# Mutating a minibinder against a cupin domain protein

The target is a cupin type-2 domain-containing protein from Actinomycetes.

Target sequence: MSEQVDQLSAPAKVAACDVVPNRRRGGDIRVVLSPKTVASTSGFMGTLTLAPGEYVAEHYHPYSEEFLYVVRGRLTARIEGAQTIELAAGEGLMVPKGLRHRVWNDGDEETHAVFHLSPLAPRPDLGHVDTEPLPQSGIAEPVPDVGGPR

Starting binder: QLSERERREEIFELFKEYLDENAEEATSYDEMLEVFKKFMKKYGDVGDDEAKELFDEFMDRYYTL

Predicted complex (target, then binder):
């Protein structure tokens, strides 16, 4: 009897308000749909919220394309330390595999965006490479209190 | 505290070495959690609850924007 077959064959709903935010690299990042939350096999999806002046530290994804869509506010991305792209509400950006990017809110209102990355890397640790020092905190990051797949 | 952070960093670096040495790959949460639990028994068994807590932190570092 396989519980995994039932989970893979059924829809799953997760609310962002029930996800502990991850602030390790900046902003309020909530990975709402993922292998951890819904046993996804193709990728993960979540929300990014940035107060004015907040940023997400530069990084790249060797195996995944990153799709960003701005719901509210605006978002600025710098690609490979050079090209700058500004996004208003209703605009999206796809960051190809391997390109370094840094995103920030240089407006005066809160930014809310949705992100999706696919495919998954063959191992978690191969999927995300930091290229900028993480925000200075000196405090241990929160550990999410989550179970395995439902 | 820096010693707790340094210990977690050491654990995660050693886990990545373990994955390399054993050619372990998995995209399933449950499969990789079991691999991590096996690794933790070699490193220093901390019990299943703490191992899962550490593993979830490891995942959150990489399965994110």
């Amino acid at each position: 009897m396989s519980e995994q077959v039932d989970q893979l064959s059924a829809p799953a709903k997760v609310a962002a308000c029930d996800v502990v935010p991850n602030r390790r690299r900046g902003g309020d990042i909530r990975v709402v749909l993922s292998p951890k939350t819904v046993a996804s096999t193709s990728g993960f999806m979540g929300t990014l919220t940035l107060a004015p002046g907040e940023y997400v530290a530069e990084h790249y994804h060797p195996y995944s394309e990153e799709f960003l869509y701005v719901v509210r506010g605006r978002l600025t991305a710098r690609i490979e330390g050079a090209q700058t792209i500004e996004l208003a509400a209703g605009e999206g950006l796809m960051v190809p595999k391997g390109l370094r990017h840094r995103v920030w809110n240089d407006g005066d209102e809160e930014t809310h965006a949705v992100f999706h990355l696919s495919p998954l890397a063959p191992r978690p640790d191969l999927g995300h490479v930091d290229t900028e020092p993480l925000p200075q905190s000196g405090i241990a990051e929160p550990v999410p209190d989550v179970g395995g797949p439902r | 505290q820096l010693s707790e952070r340094e210990r977690r960093e050491e654990i995660f670096e050693l886990f990545k070495e373990y994955l390399d040495e054993n050619a372990e790959e998995a995209t399933s949460y449950d499969e990789m959690l079991e691999v991590f639990k096996k690794f933790m028994k070699k490193y220093g068994d901390v019990g299943d609850d703490e191992a899962k807590e550490l593993f979830d932190e490891f995942m959150d570092r990489y399965y994110t924007l």

All structures and changes in binding described here are computed predictions, not measurements.

## Step 1: K52V, R61W, L65S

In the binder's third helix, K52 has no steady target contact, while R61 lies against the like-charged target R24. The binder's last residue, L65, packs against target I29, L48, E66 and F115. Is predicted binding worse or better with these mutations?

Result: Much worse, so the starting design remains the running best. W61 still lies against target R24, but S65 keeps only F115 of leucine's packing partners. Serine is probably too small and polar for this largely hydrophobic pocket.

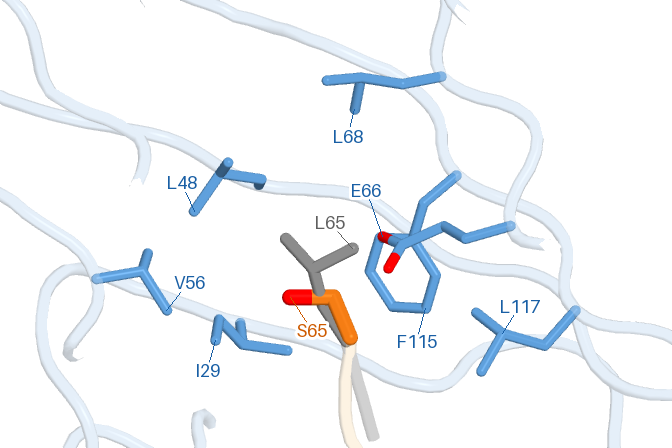
L65S near target I29, L48, E66 and F115, with the old side chain gray, the new one orange and target residues blue. Dashes in these pictures mark polar contacts in a single prediction; some don't hold up in repeat predictions, and the text doesn't count them.

## Step 2: K52E, R61D

Binder K52 is clear of the target, and R61 sits beside target R24 with a backbone hydrogen bond to R25. Gain, loss or no change from making both acidic?

Result: A predicted loss. D61 forms a salt bridge with target R24, but the binder's loop at 25–27 loses contacts with target L120 and P122. Pairing charges in one place may not repay losses elsewhere.

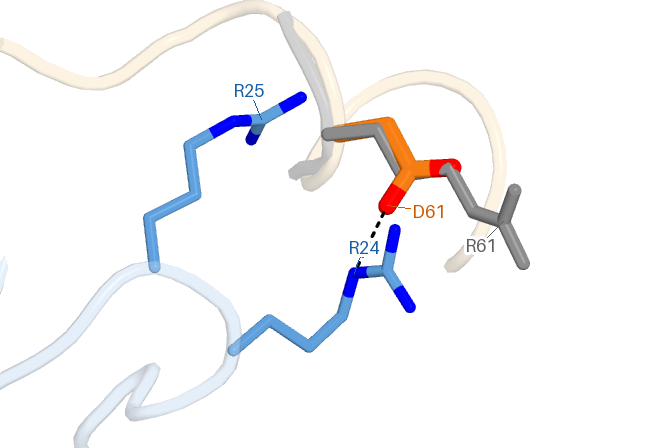
R61D with target R24 and R25.

## Step 3: K16W, Y62L, L65S

Binder K16, in the first helix, rests on target D125. Binder Y62 covers target P124, D125 and H128, and L65 occupies the pocket. Which way should these mutations shift affinity?

Result: Sharply downward, in the prediction. No reliable complex emerges, so the cause is uncertain, though L65S is shared with step 1.

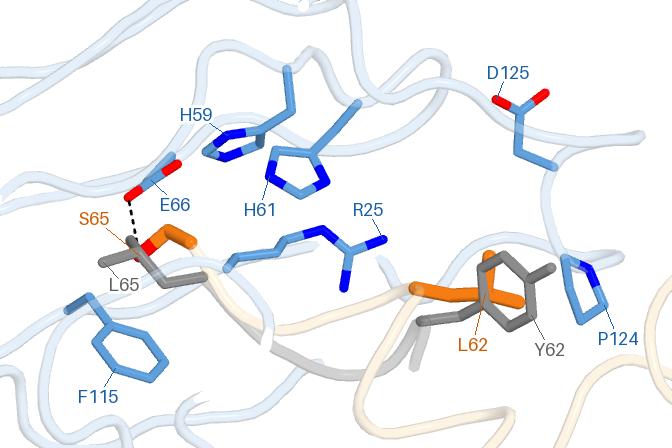
L65S and Y62L with target H59, F115, P124 and D125.

## Step 4: E9V, E57K, R61A

Binder E9, in the first helix, grazes target R24, and R61 packs against it. Binder E57 has no lasting contact. Is this set likely to strengthen binding?

Result: No, it probably weakens it. V9 reaches target P144. A61 makes backbone hydrogen bonds to target R24 and R25 but no longer packs on R24, which may cost more than relieving the repulsion gains.

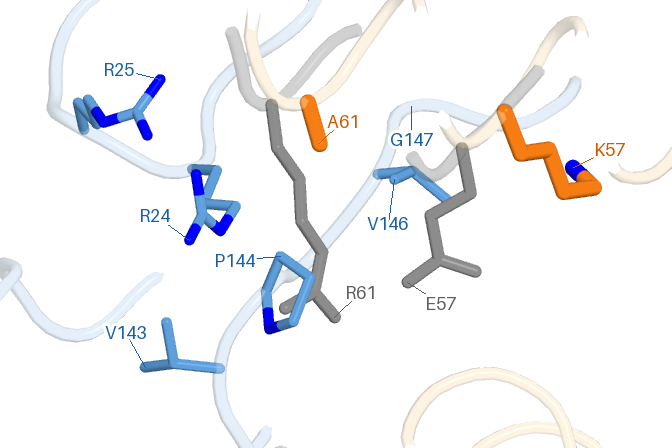
R61A and E57K with target R24, R25, V143 and P144.

## Step 5: E25T, E57Y, L65Q

Binder loop residue E25 lies against target P122 and R123, E57 has no steady partner, and L65 sits in the pocket. Is modelled binding worse or better with these mutations?

Result: Worse. T25 only brushes target P122. Q65 hydrogen-bonds to target E66 but loses L48, suggesting that a polar bond is a poor trade for leucine's packing.

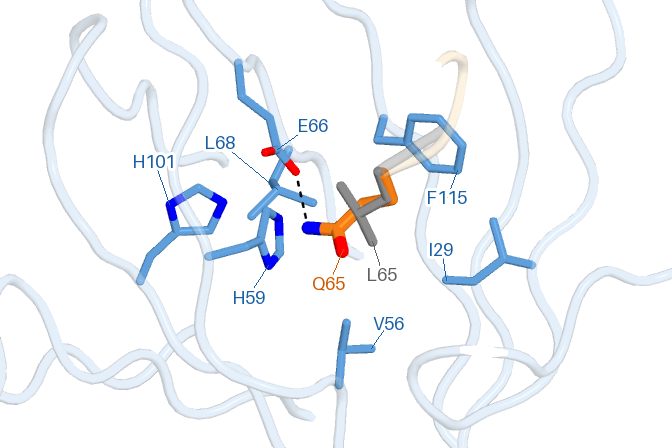
L65Q with target I29, H59, E66 and F115.

## Step 6: D56M, T64Y, L65W

Binder D56, in the third helix, touches target K36. In the tail, T64 lightly contacts several target residues, including F44 and H128, beside the pocket-bound L65. Gain, loss or no change from these bulkier side chains?

Result: A large predicted loss. The binder shifts, M56 leaves target K36, and Y64 meets target F44. W65 ends up outside the pocket, on target P35, L120 and P124. The enlarged tail probably cannot fit its original site.

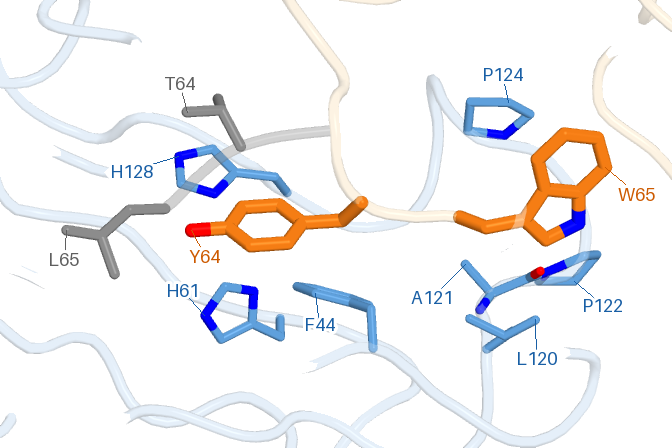
L65W and T64Y near target F44, L120 and P124, with the old binder laid onto the new pose.

## Step 7: E25Y, Y29K, Y62L

Binder E25 contacts target P122 and R123. Binder Y29, in the second helix, lies on target P35 and K36, and Y62 on target P124, D125 and H128. In which direction is affinity expected to move?

Result: Steeply downward, with no dependable pose predicted. Two aromatic contacts go at once, and a lysine might be repelled by target K36, but the effects cannot be separated.

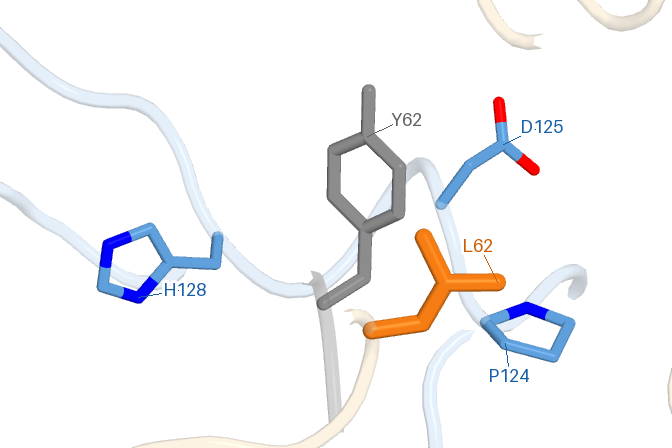
Y62L with target P124, D125 and H128.

## Step 8: E24I, S28D

Both positions are in the binder's loop between the first two helices. E24 skims target R123, and S28 has no steady contact. Is this pair likely to strengthen binding?

Result: Yes, likely, and both mutations enter the running best. Neither residue gains a contact, but binder T27 now packs on target P122. The benefit may come from the loop's shape, and aspartate suits the position just before a helix.

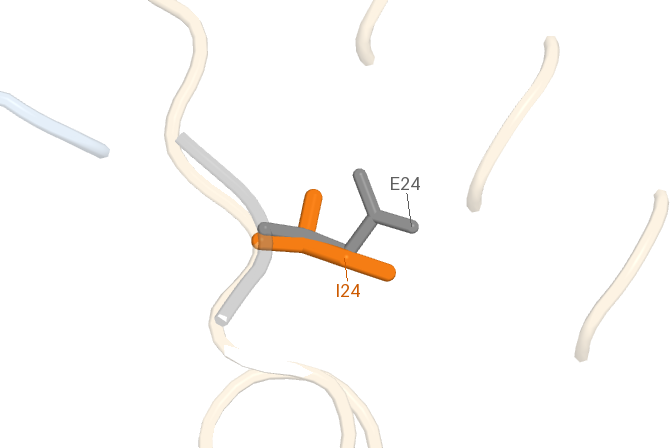
E24I, with no target residue close enough to be drawn.

## Step 9: R61D, Y62L, L65A

Binder R61 adjoins target R24, Y62 spans target P124, D125 and H128, and L65 fills the pocket. Is predicted binding worse or better after all three shrink?

Result: Worse than the running best. D61 forms salt bridges with target R24 and R25, but L62 loses target H128 and A65 packs only on target F115. Lost packing probably outweighs the charge pairing. A pose survives, so Y62L does not always abolish one.

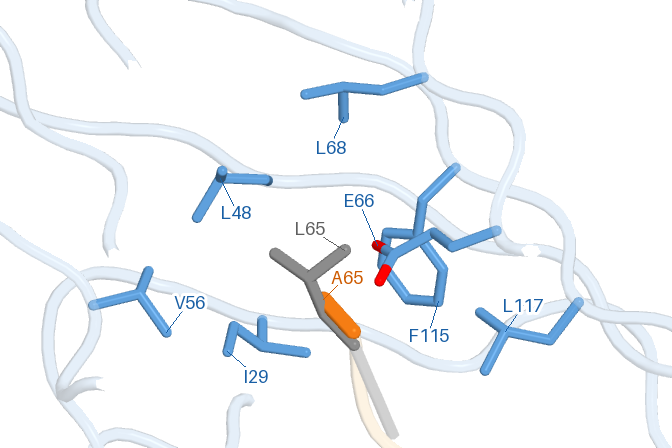
L65A with target I29, L48, E66 and F115.

## Step 10: L19Q, M59A, Y63L

Binder L19, in the first helix, leans on target R123, and M59, in the third, on target P124. Binder Y63 nestles among target P35, F44, L120 and P124. Gain, loss or no change?

Result: A large predicted loss, without a trustworthy pose. Each mutation removes nonpolar surface, so together they may strip away too much support.

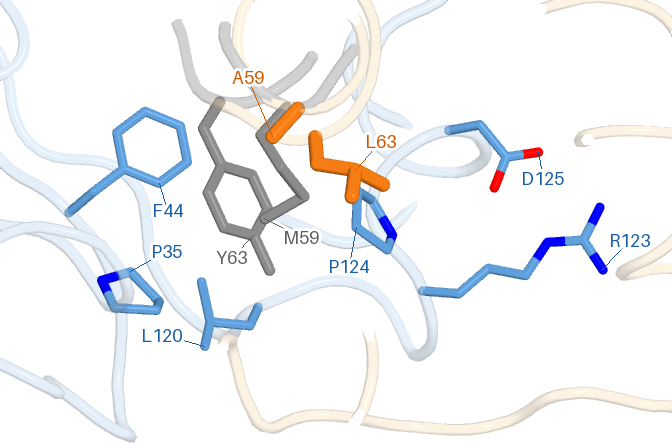
Y63L and M59A laid onto the earlier design's pose, with target P35, F44, L120 and P124.

## Step 11: D49K, K52L, M59L

In the binder's third helix, D49 and K52 make no lasting target contact, while M59 touches target P124. Which way does predicted affinity shift?

Result: Upward, and all three mutations join the running best. L59 still packs on target P124, and binder L65 loses its contact with target E66. These contacts do not explain the gain, though the less flexible leucine may sit better against the proline ring.

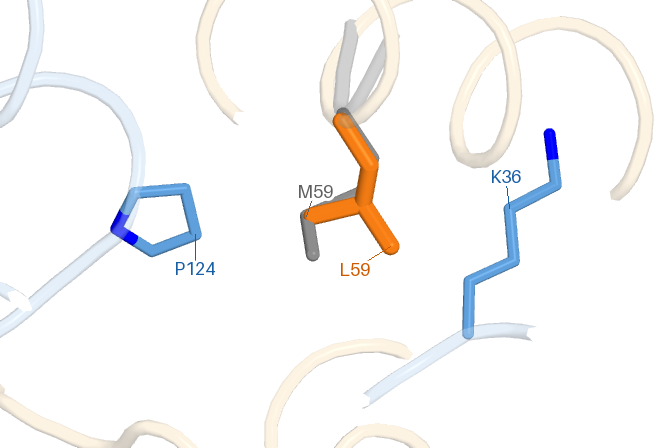
M59L with target K36 and P124.

## Step 12: K16A, E25D, R61Q

Binder K16 touches target D125, E25 touches target P122, and R61 lies along target R24. Are these mutations likely to strengthen binding?

Result: No, they probably weaken it. A16 keeps its contact, D25 gains a salt bridge with target R123, and Q61 hydrogen-bonds to target R24. The contacts leave the decline unexplained, although losing a positive charge near target D125 could contribute.

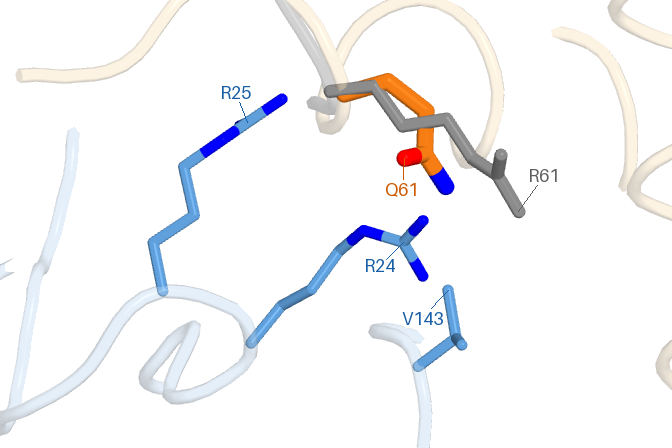
R61Q with target R24, R25 and V143.

## Step 13: Q1M, T27E, L59M

Binder Q1 has no steady contact, loop residue T27 packs against target L120 and P122, and L59 against target P124. Is computed binding worse or better with these mutations?

Result: Much worse. E27 keeps target L120 but loses P122, while M59 still touches target P124. A charge may suit this nonpolar patch poorly, and undoing M59L may add to the cost.

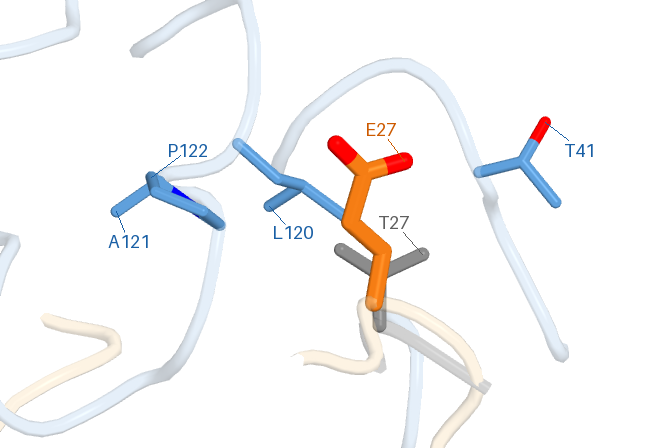
T27E with target T41, L120, A121 and P122.

## Step 14: Y63K, T64Y

In the binder's tail, Y63 contacts target P35, F44 and P124, and T64 contacts target H128. Gain, loss or no change?

Result: A large predicted loss, and the binder has no reliable placement. Lysine brings charge to a hydrophobic patch, and tyrosine may crowd position 64, as it possibly does in step 6.

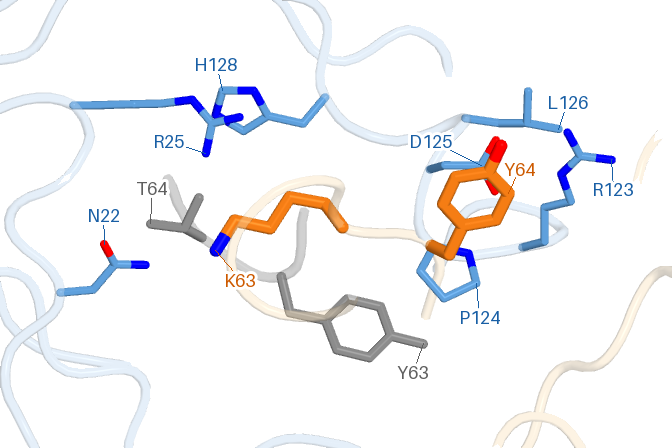
Y63K and T64Y laid onto the earlier design's pose, with target N22, R25, P124 and H128.

## Step 15: K16L, Y29I

Binder K16 rests on target D125, and Y29 covers target P35 and K36. In which direction should these mutations move affinity?

Result: Far downward, by prediction. I29 reaches target P35 but not K36. L16 still touches target D125, but binder F58 no longer does. The likely costs are tyrosine's reach and lysine's attraction to the aspartate.

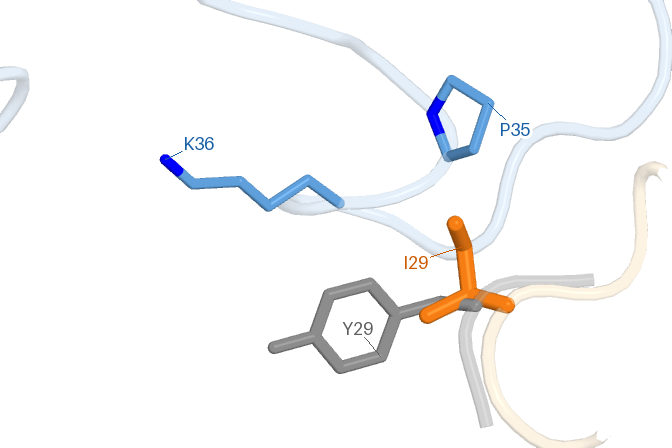
Y29I with target P35 and K36.

## Step 16: L19V, D20N, D56Q

Binder L19 packs on target R123, D20 forms a salt bridge with it, and D56 touches target K36. Is this set likely to strengthen binding?

Result: No, it probably weakens it greatly. All three keep their partners, but N20 offers only a hydrogen bond, and binder T27 loses target L120. Removing acids from beside two basic residues is a plausible cause, as is the shorter valine.

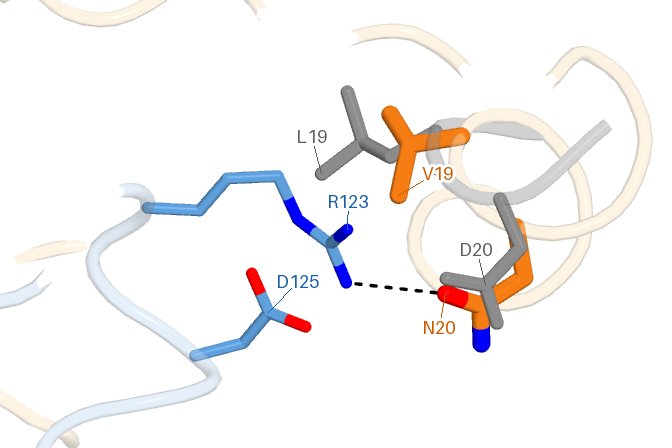
L19V and D20N with target R123 and D125.

## Step 17: D20W, D56K, Y63A

Binder D20 pairs with target R123, D56 sits by target K36, and Y63 lies on target P35, F44 and P124. Is predicted binding worse or better with these mutations?

Result: Much worse, with no credible pose. The set removes the salt-bridging acid, puts lysine near lysine and deletes an aromatic ring, any of which could be responsible.

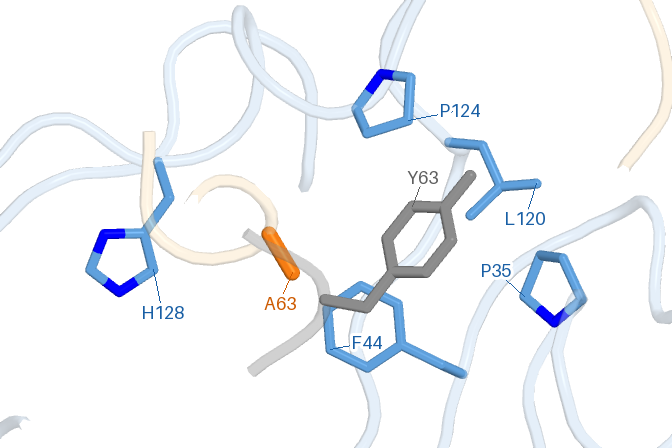
Y63A laid onto the earlier design's pose, with target P35, F44, L120 and P124.

## Step 18: L19M, E25Y, A26G

Binder L19 lies against target R123. In the binder's loop, E25 touches target P122, and A26 hydrogen-bonds to it backbone to backbone. Gain, loss or no change?

Result: A predicted gain, and the running best takes all three mutations. M19 and G26 preserve their contacts, while Y25 packs on target R123 and L126. Binder I24 gains a backbone hydrogen bond to target R123, though T27 leaves target P122. Glycine may let the loop settle around the arginine. E25Y also appears in step 7, so that loss probably reflects the mutations accompanying it.

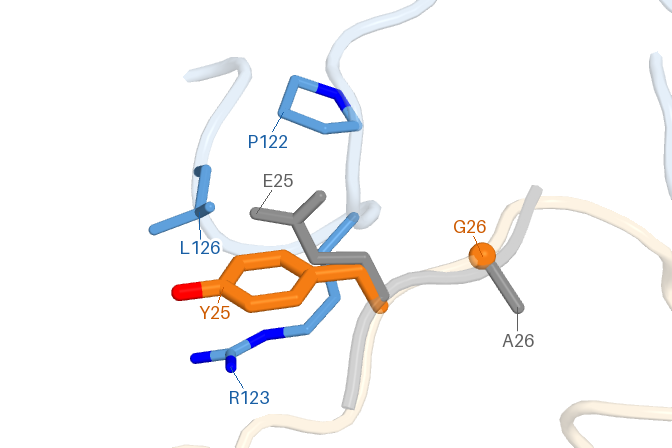
A26G and E25Y with target P122, R123 and L126.

## Step 19: M19I, M32A

Binder M19 packs on target R123, which M32, in the second helix, only grazes. Which way is affinity expected to shift?

Result: Sharply downward, with no reliable complex predicted. Isoleucine branches close to the backbone, like the valine of step 16, and may fit this helical position poorly. Alanine could also leave a gap within the binder.

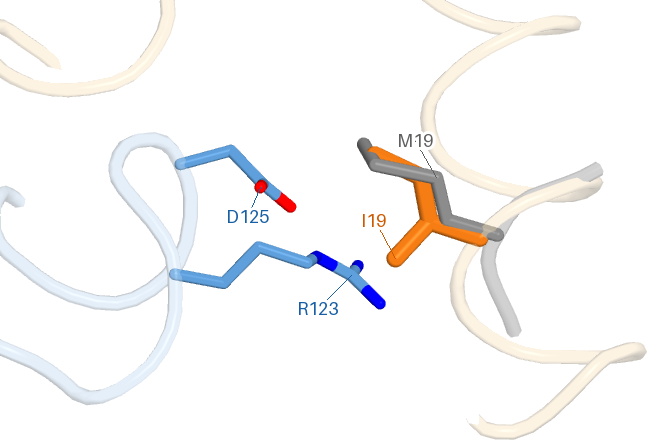
M19I laid onto the earlier design's pose, with target R123 and D125.

## What the target wants from a binder

The best design overall comes from step 18 and carries L19M, E24I, E25Y, A26G, S28D, D49K, K52L and M59L. It has a confidently modelled interface and is predicted to bind far better than the start.

Final binder: QLSERERREEIFELFKEYMDENAIYGTDYDEMLEVFKKFMKKYGDVGDKEALELFDEFLDRYYTL

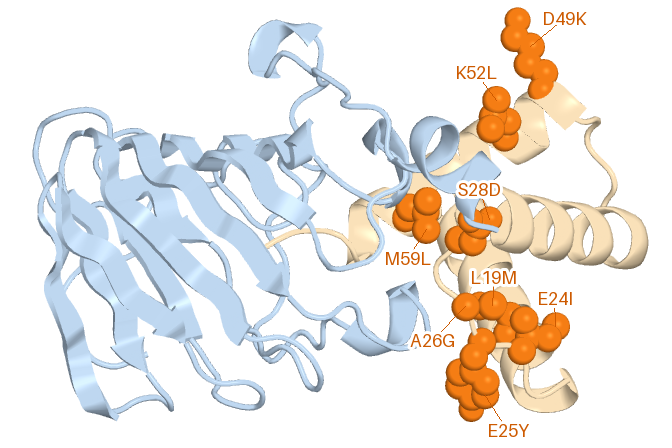
The final complex, with the target pale blue, the binder pale orange and side chains that differ from the start as orange spheres.

Because every step combines mutations, preferences at single positions are inferences. In the binder's tail, the predictions favor leucine at 65 for the pocket of target I29, L48 and F115, a compact threonine at 64, and tyrosine at 63 against target P35, F44 and P124. Smaller, polar or much larger residues at 65 appear only in designs that fare worse.

Along target L120 to L126, the predictions favor nonpolar and aromatic packing from binder L59, Y62, Y25 and M19, with T27 beside them and G26 holding a backbone hydrogen bond. Charges appear useful at binder D20 for target R123, K16 near target D125, and the acidic D56 and D60 near target K36, where binder Y29 also packs.

The predictions argue against neutralizing those charges, removing the tyrosines at binder 29, 62 and 63, putting glutamate at 27, or using valine or isoleucine at 19. New salt bridges are no guarantee of improvement: every design that replaces binder R61 fares worse, even when the replacement pairs with target R24.